Engineer: The target is a PIN domain nuclease from a toxin-antitoxin system: MNILLDTHILIWSIVDPDQIPKPILNKIEDSGNKVYVSYITLWEIALKQSIGKLDLKGFDIKDLPDFCIQQGFEFISLESSDSLGISNLPSKENHRDPFDRMLIVQAKNRDYFFASVDEKMDQYRADGLKLLNS

The starting nanobody, numbered sequentially along its chain, is: QVQLVESGGALVQPGGSLRLSCAASGFTVIPLNVRWYRQAPGKEREWVAGMLGSSGSTSYEDSVKGRFTISRDDARNTVYLQMNSLKPEDTAVYYCNVFLRRDYWGQGTQVTVSS

The two are predicted to dock like this:
Amino acid sequence: MNILLDTHILIWSIVDPDQIPKPILNKIEDSGNKVYVSYITLWEIALKQSIGKLDLKGFDIKDLPDFCIQQGFEFISLESSDSLGISNLPSKENHRDPFDRMLIVQAKNRDYFFASVDEKMDQYRADGLKLLNS
Amino acid sequence: QVQLVESGGALVQPGGSLRLSCAASGFTVIPLNVRWYRQAPGKEREWVAGMLGSSGSTSYEDSVKGRFTISRDDARNTVYLQMNSLKPEDTAVYYCNVFLRRDYWGQGTQVTVSS
């Protein structure tokens, strides 16, 4: 199974792993699964910290690459098909977060499972998103 | 293989001091969060202290704040817990922990505070 983490799951892995729901944690622990982190997630974390909207409890964002490598997480980069693919992702009135929507496109393009606790993600199943939490 | 080995636990009198060590192998303690936990007889394991990332940001459980100090030696890949002004309530097995896709625990080291 190939799994793309949403930003919240990565942050919890850093500051409070006990917050990760057990079904998601069991899939992350399974050595037969590949776990991916998008560079969009790194960008989101860096941006939100720089504008005072994210508290990592003193964790230095410069440590993010080494942290992920030690977890055995693999990075995915942004492809042109990811950037342009958001134009084909139907708008949702109650979900407009551009970072989440880019991650959804990346997961769809790669046929990855998306690990998220946000209930608003369920509406993207109709758009072909595979969700780990259900 | 990921391994954590605690040492330095002993019997001490109230008001005494101990320094615990957690030697890590199979991973680098920087940039990870290495944490100390303790488990008293008949109680659940409880968080005591943590050191976060390369910045070395520290946090402590309220009952140990000001008495315990977490530190590390990057060259030896080892984390320490300096415990001062020890009380009978600090009697427990002390464990270090790291999260690497799952929790890893050491075998623990016994601290006993008794007159």

Analyst: All structures and outcomes here are computed predictions, not laboratory measurements.

Engineer: What does Arg102His do in the binder's CDR3?

Analyst: It comes out far behind in the prediction. Arginine rests against the target's Glu29, whereas the mutant cannot be placed reliably. A long, positive side chain may suit that acidic neighbor.

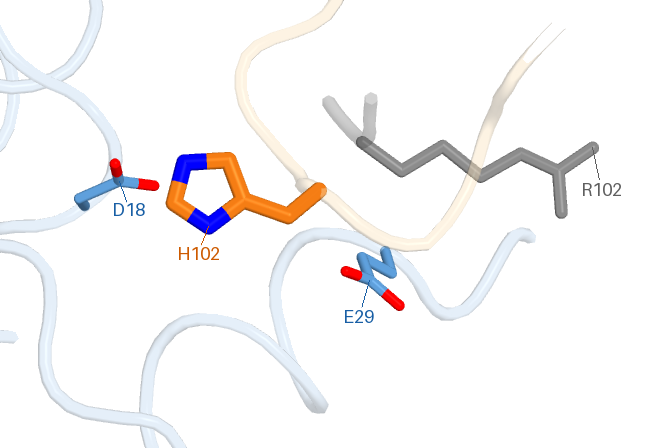
Arg102His overlaid on the parent's pose, with the old side chain gray, the new one orange, and target Asp18 and Glu29 blue. These views use one predicted model apiece and draw its polar contacts as dashes; some don't hold up in repeat predictions, and the text doesn't count them.

Engineer: And Leu100Ile, in the same loop?

Analyst: It is predicted to be beneficial, and this mutant becomes the parent sequence. Leucine lies against target Gln70 and Gln71, while isoleucine only grazes them, so the contacts don't explain the gain.

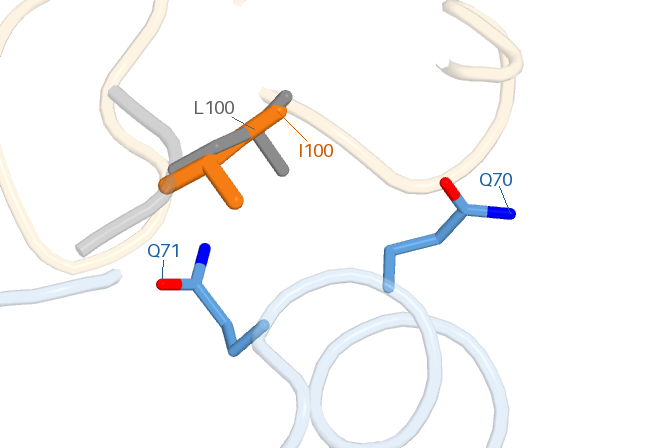
Leu100Ile beside target Gln70 and Gln71.

Engineer: What about Phe99His next door?

Analyst: It is predicted to weaken binding. Phenylalanine touches target Ser13, Pro17, Ile20 and Leu25. Histidine keeps only Pro17 and the backbone hydrogen bond to target Gln71, though binder Ile100 gains contact with that glutamine. A smaller, polar ring probably suits this largely hydrophobic patch poorly.

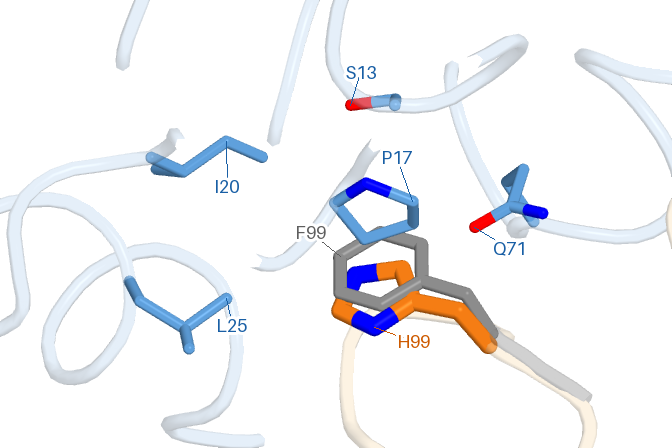
Phe99His among target Ser13, Pro17, Ile20, Leu25 and Gln71.

Engineer: How does Arg102Tyr fare?

Analyst: It falls far behind in the prediction. Arginine's contact with target Glu29 gives way to an uncertain binding mode, as with histidine. Neither ring appears to replace the flexible, charged chain.

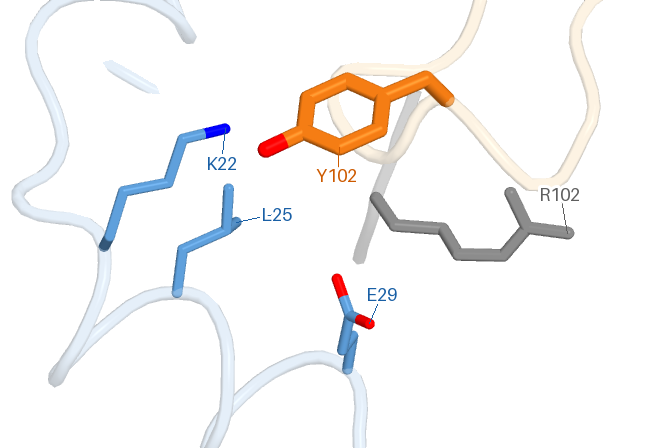
Arg102Tyr overlaid on the parent's pose, near target Lys22, Leu25 and Glu29.

Engineer: What happens with Leu32Val in CDR1?

Analyst: This mutant is expected to be a much weaker binder. Leucine leans on target Phe67 and Gln70, but valine merely brushes Gln70. One carbon shorter, it seems unable to reach the aromatic ring.

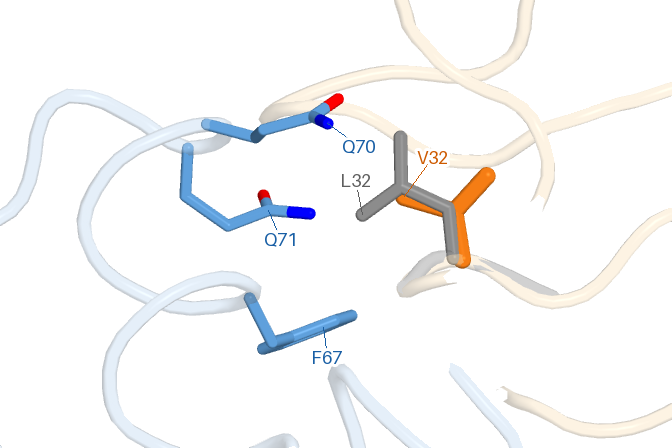
Leu32Val facing target Phe67, Gln70 and Gln71.

Engineer: And Phe99Trp in CDR3?

Analyst: It is expected to enhance affinity and is carried forward. Tryptophan keeps phenylalanine's contacts and adds packing against target Ile28, Gln71 and Phe73. The larger ring probably fills the hydrophobic patch better, although binder Leu52 loses touch with target Gly58.

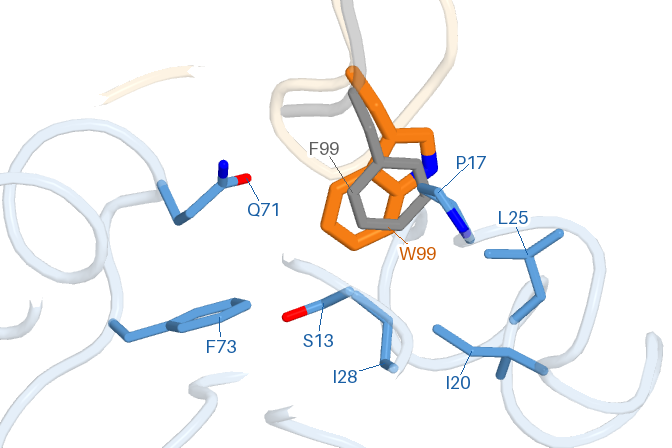
Phe99Trp amid target Ser13, Pro17, Ile20, Leu25, Ile28, Gln71 and Phe73.

Engineer: Further along that loop, what does Asp103His do?

Analyst: It is predicted to strengthen binding, and it joins the parent sequence. Aspartate puts a negative charge near target Asp18, whereas histidine hydrogen-bonds to that residue, plausibly turning repulsion into attraction. The backbone of binder Ile30 also gains a hydrogen bond to target Gln70.

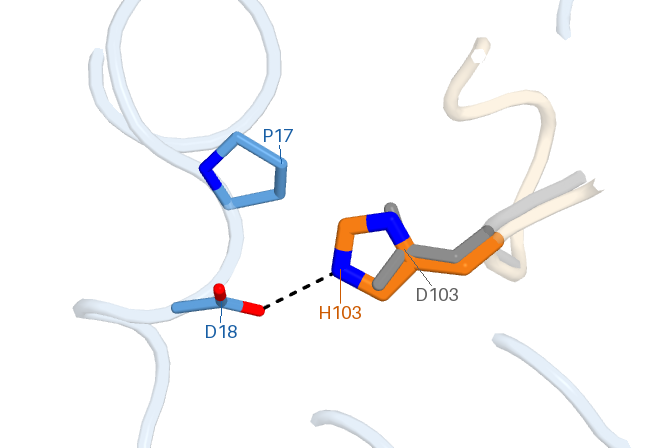
Asp103His next to target Pro17 and Asp18.

Engineer: How about Ser54Thr in CDR2?

Analyst: It is predicted to be neutral, so serine stays. Both residues hydrogen-bond to target Asp63 through backbone and side chain, suggesting that the extra methyl adds little.

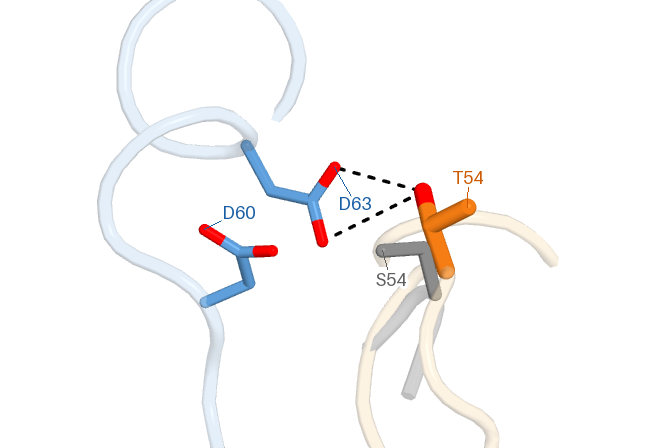
Ser54Thr near target Asp60 and Asp63.

Engineer: What does Leu32Ile do in CDR1?

Analyst: It is expected to reduce affinity. Both isomers contact target Phe67 and Gln70, but binder Ser57 loses its hydrogen bond to the backbone of target Lys57. Isoleucine, like valine, branches close to the backbone, which may fit less well here.

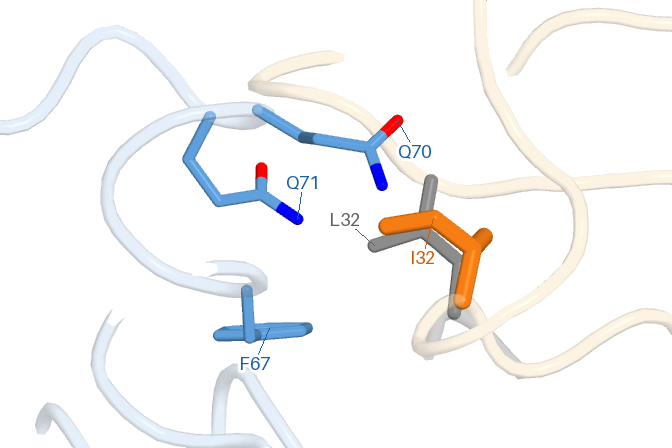
Leu32Ile with target Phe67, Gln70 and Gln71.

Engineer: And Gly53Asp in CDR2?

Analyst: It is predicted to be strongly deleterious. Glycine skims target Phe59 and Asp63, while aspartate finds no lasting partner and the binder shifts. Binder Leu32 and Asn33 gain contacts, but Thr28 loses its bond to target Gln70, and Pro31 leaves target Asp63 and Asp66. Crowding or charge repulsion could be responsible.

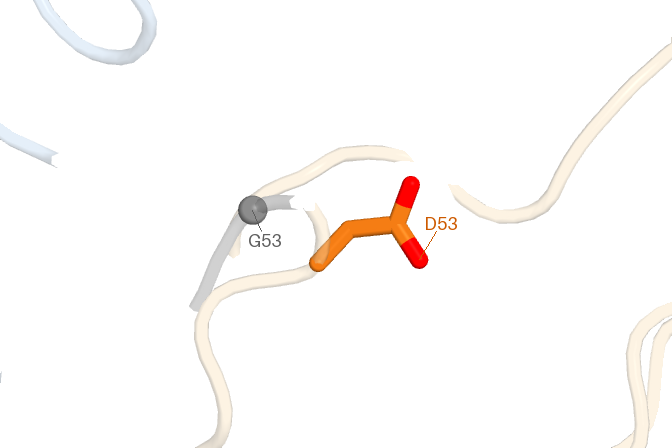
Gly53Asp, with the parent binder overlaid on the new pose.

Engineer: What about the opposite charge, Gly53Lys?

Analyst: That also comes out far behind in the prediction. Lysine replaces glycine's light touches with no stable contact. Binder Trp99 gains contact with target Glu29, but CDR2 loses interactions with target Lys57 and Asp63. Since both charges fare badly, the loop probably needs glycine's small size or backbone freedom.

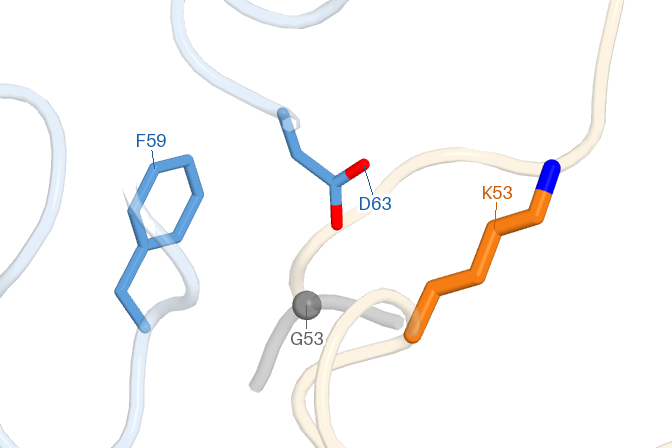
Gly53Lys near target Phe59 and Asp63.

Engineer: How does Arg101Tyr do in CDR3?

Analyst: It is expected to reduce affinity sharply. Arginine hydrogen-bonds to the backbones of target Ile28, Asp30 and Asn33, lies against Ile28, Gln71 and Phe73, and bonds to Gln71 through its own backbone. The mutant has no dependable placement, perhaps because tyrosine cannot donate several hydrogen bonds at once.

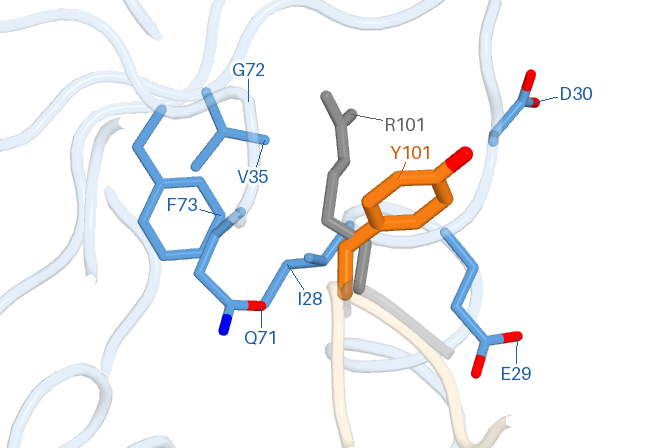
Arg101Tyr among target residues including Ile28, Asp30, Gln71 and Phe73.

Engineer: And Asn33His in the binder's CDR1?

Analyst: This mutant comes out ahead in the prediction and becomes the parent sequence. Asparagine hardly reaches target Ile14 and Val15, while histidine hydrogen-bonds to the Val15 backbone. Binder Trp99 also gains packing and a hydrogen bond with target Glu29. These apparently outweigh the contacts that binder Ile30, Arg101 and Arg102 lose with target Gln70, Ile28 and Glu29, respectively.

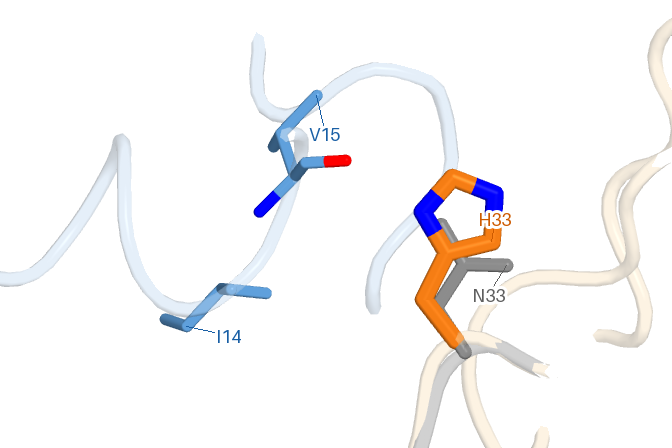
Asn33His beside target Ile14 and Val15.

Engineer: What does Trp99Tyr do in CDR3?

Analyst: It is predicted to weaken binding greatly. Of tryptophan's broad footprint, tyrosine retains only target Pro17, Leu25 and the backbone bond to Gln71, though binder Arg102 regains target Glu29. The smaller ring covers less, and its hydroxyl may be costly to bury.

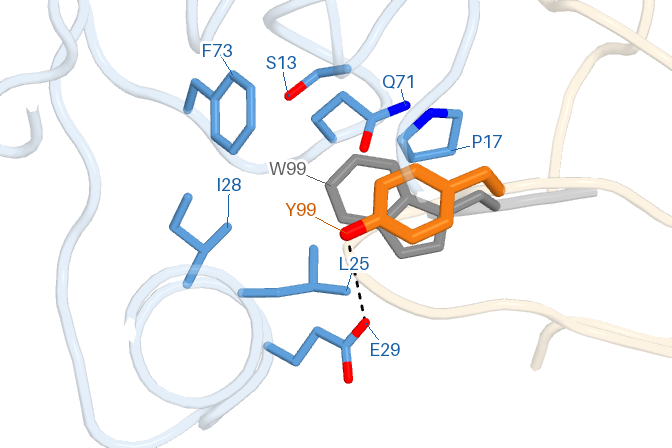
Trp99Tyr amid target Ser13, Pro17, Leu25, Ile28, Glu29, Gln71 and Phe73.

Engineer: How about Leu52Val in CDR2?

Analyst: The mutation is predicted to be deleterious. Leucine spans target Ile14, Lys57 and Phe59, while valine meets Gly58 and Phe59. Despite some new packing elsewhere, binder His33 and Ser57 lose their hydrogen bonds to the target backbone. Leucine's reach may help seat both loops.

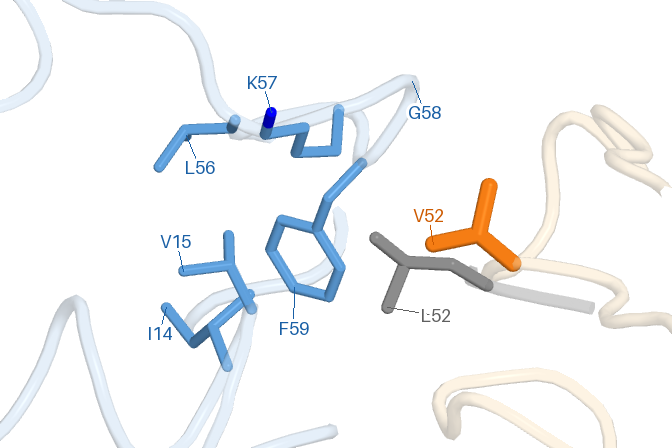
Leu52Val near target residues including Ile14, Lys57, Gly58 and Phe59.

Engineer: And Trp99Phe in CDR3?

Analyst: This mutant is expected to be a weaker binder, so tryptophan stays. Phenylalanine keeps target Ser13, Pro17, Leu25 and the backbone bond to Gln71, but gives up Ile28, Glu29 and Phe73. Binder His33 also loses its bond to target Val15. Ring size again seems to matter.

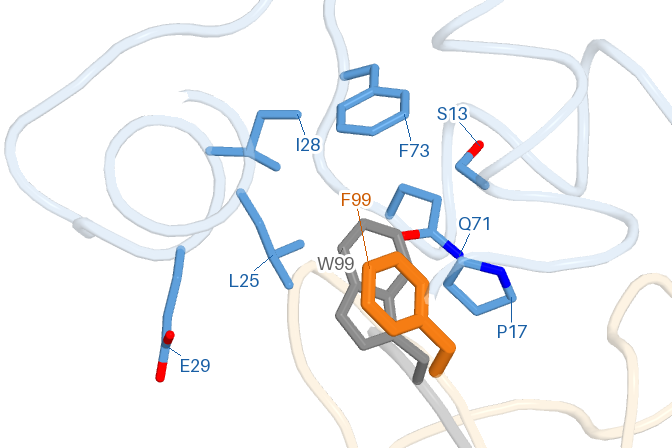
Trp99Phe with target Ser13, Pro17, Leu25, Ile28, Glu29, Gln71 and Phe73.

Engineer: Which design is best overall?

Analyst: The one carrying Asn33His, Phe99Trp, Leu100Ile and Asp103His, which comes out far ahead of the start in the prediction, with a confidently modelled interface: QVQLVESGGALVQPGGSLRLSCAASGFTVIPLHVRWYRQAPGKEREWVAGMLGSSGSTSYEDSVKGRFTISRDDARNTVYLQMNSLKPEDTAVYYCNVWIRRHYWGQGTQVTVSS

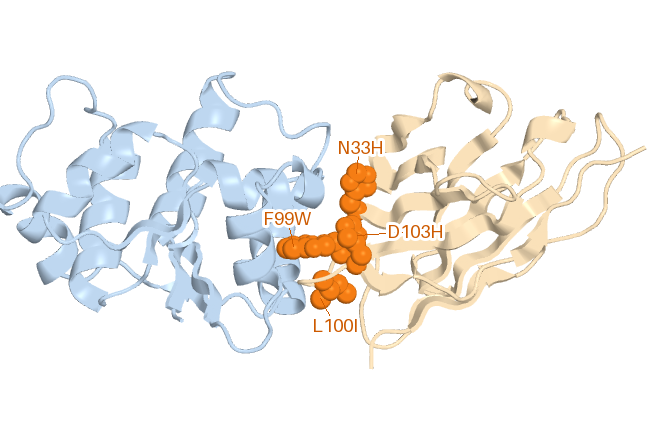
The final complex, with the target pale blue, the binder pale orange and the mutated side chains as orange spheres.

Engineer: What does this target want from a binder?

Analyst: In CDR3, the predictions favor tryptophan at 99 to cover the hydrophobic patch around target Pro17, Leu25 and Phe73, and arginine at 101 to bond with the target backbone. They prefer histidine at 103, facing target Asp18, and isoleucine over leucine at 100. Arginine beats both rings tried at 102, although its contact with target Glu29 is absent from the final model.

In CDR1 and CDR2, they favor leucines at 32 and 52 against target Phe67 and Phe59, histidine at 33 to reach the target's Val15 backbone, glycine at 53, and a small hydroxyl side chain at 54 for target Asp63. They argue against smaller rings at 99, tyrosine at 101, branching near the backbone at 32 or 52, either charge at 53, and an acidic residue beside target Asp18.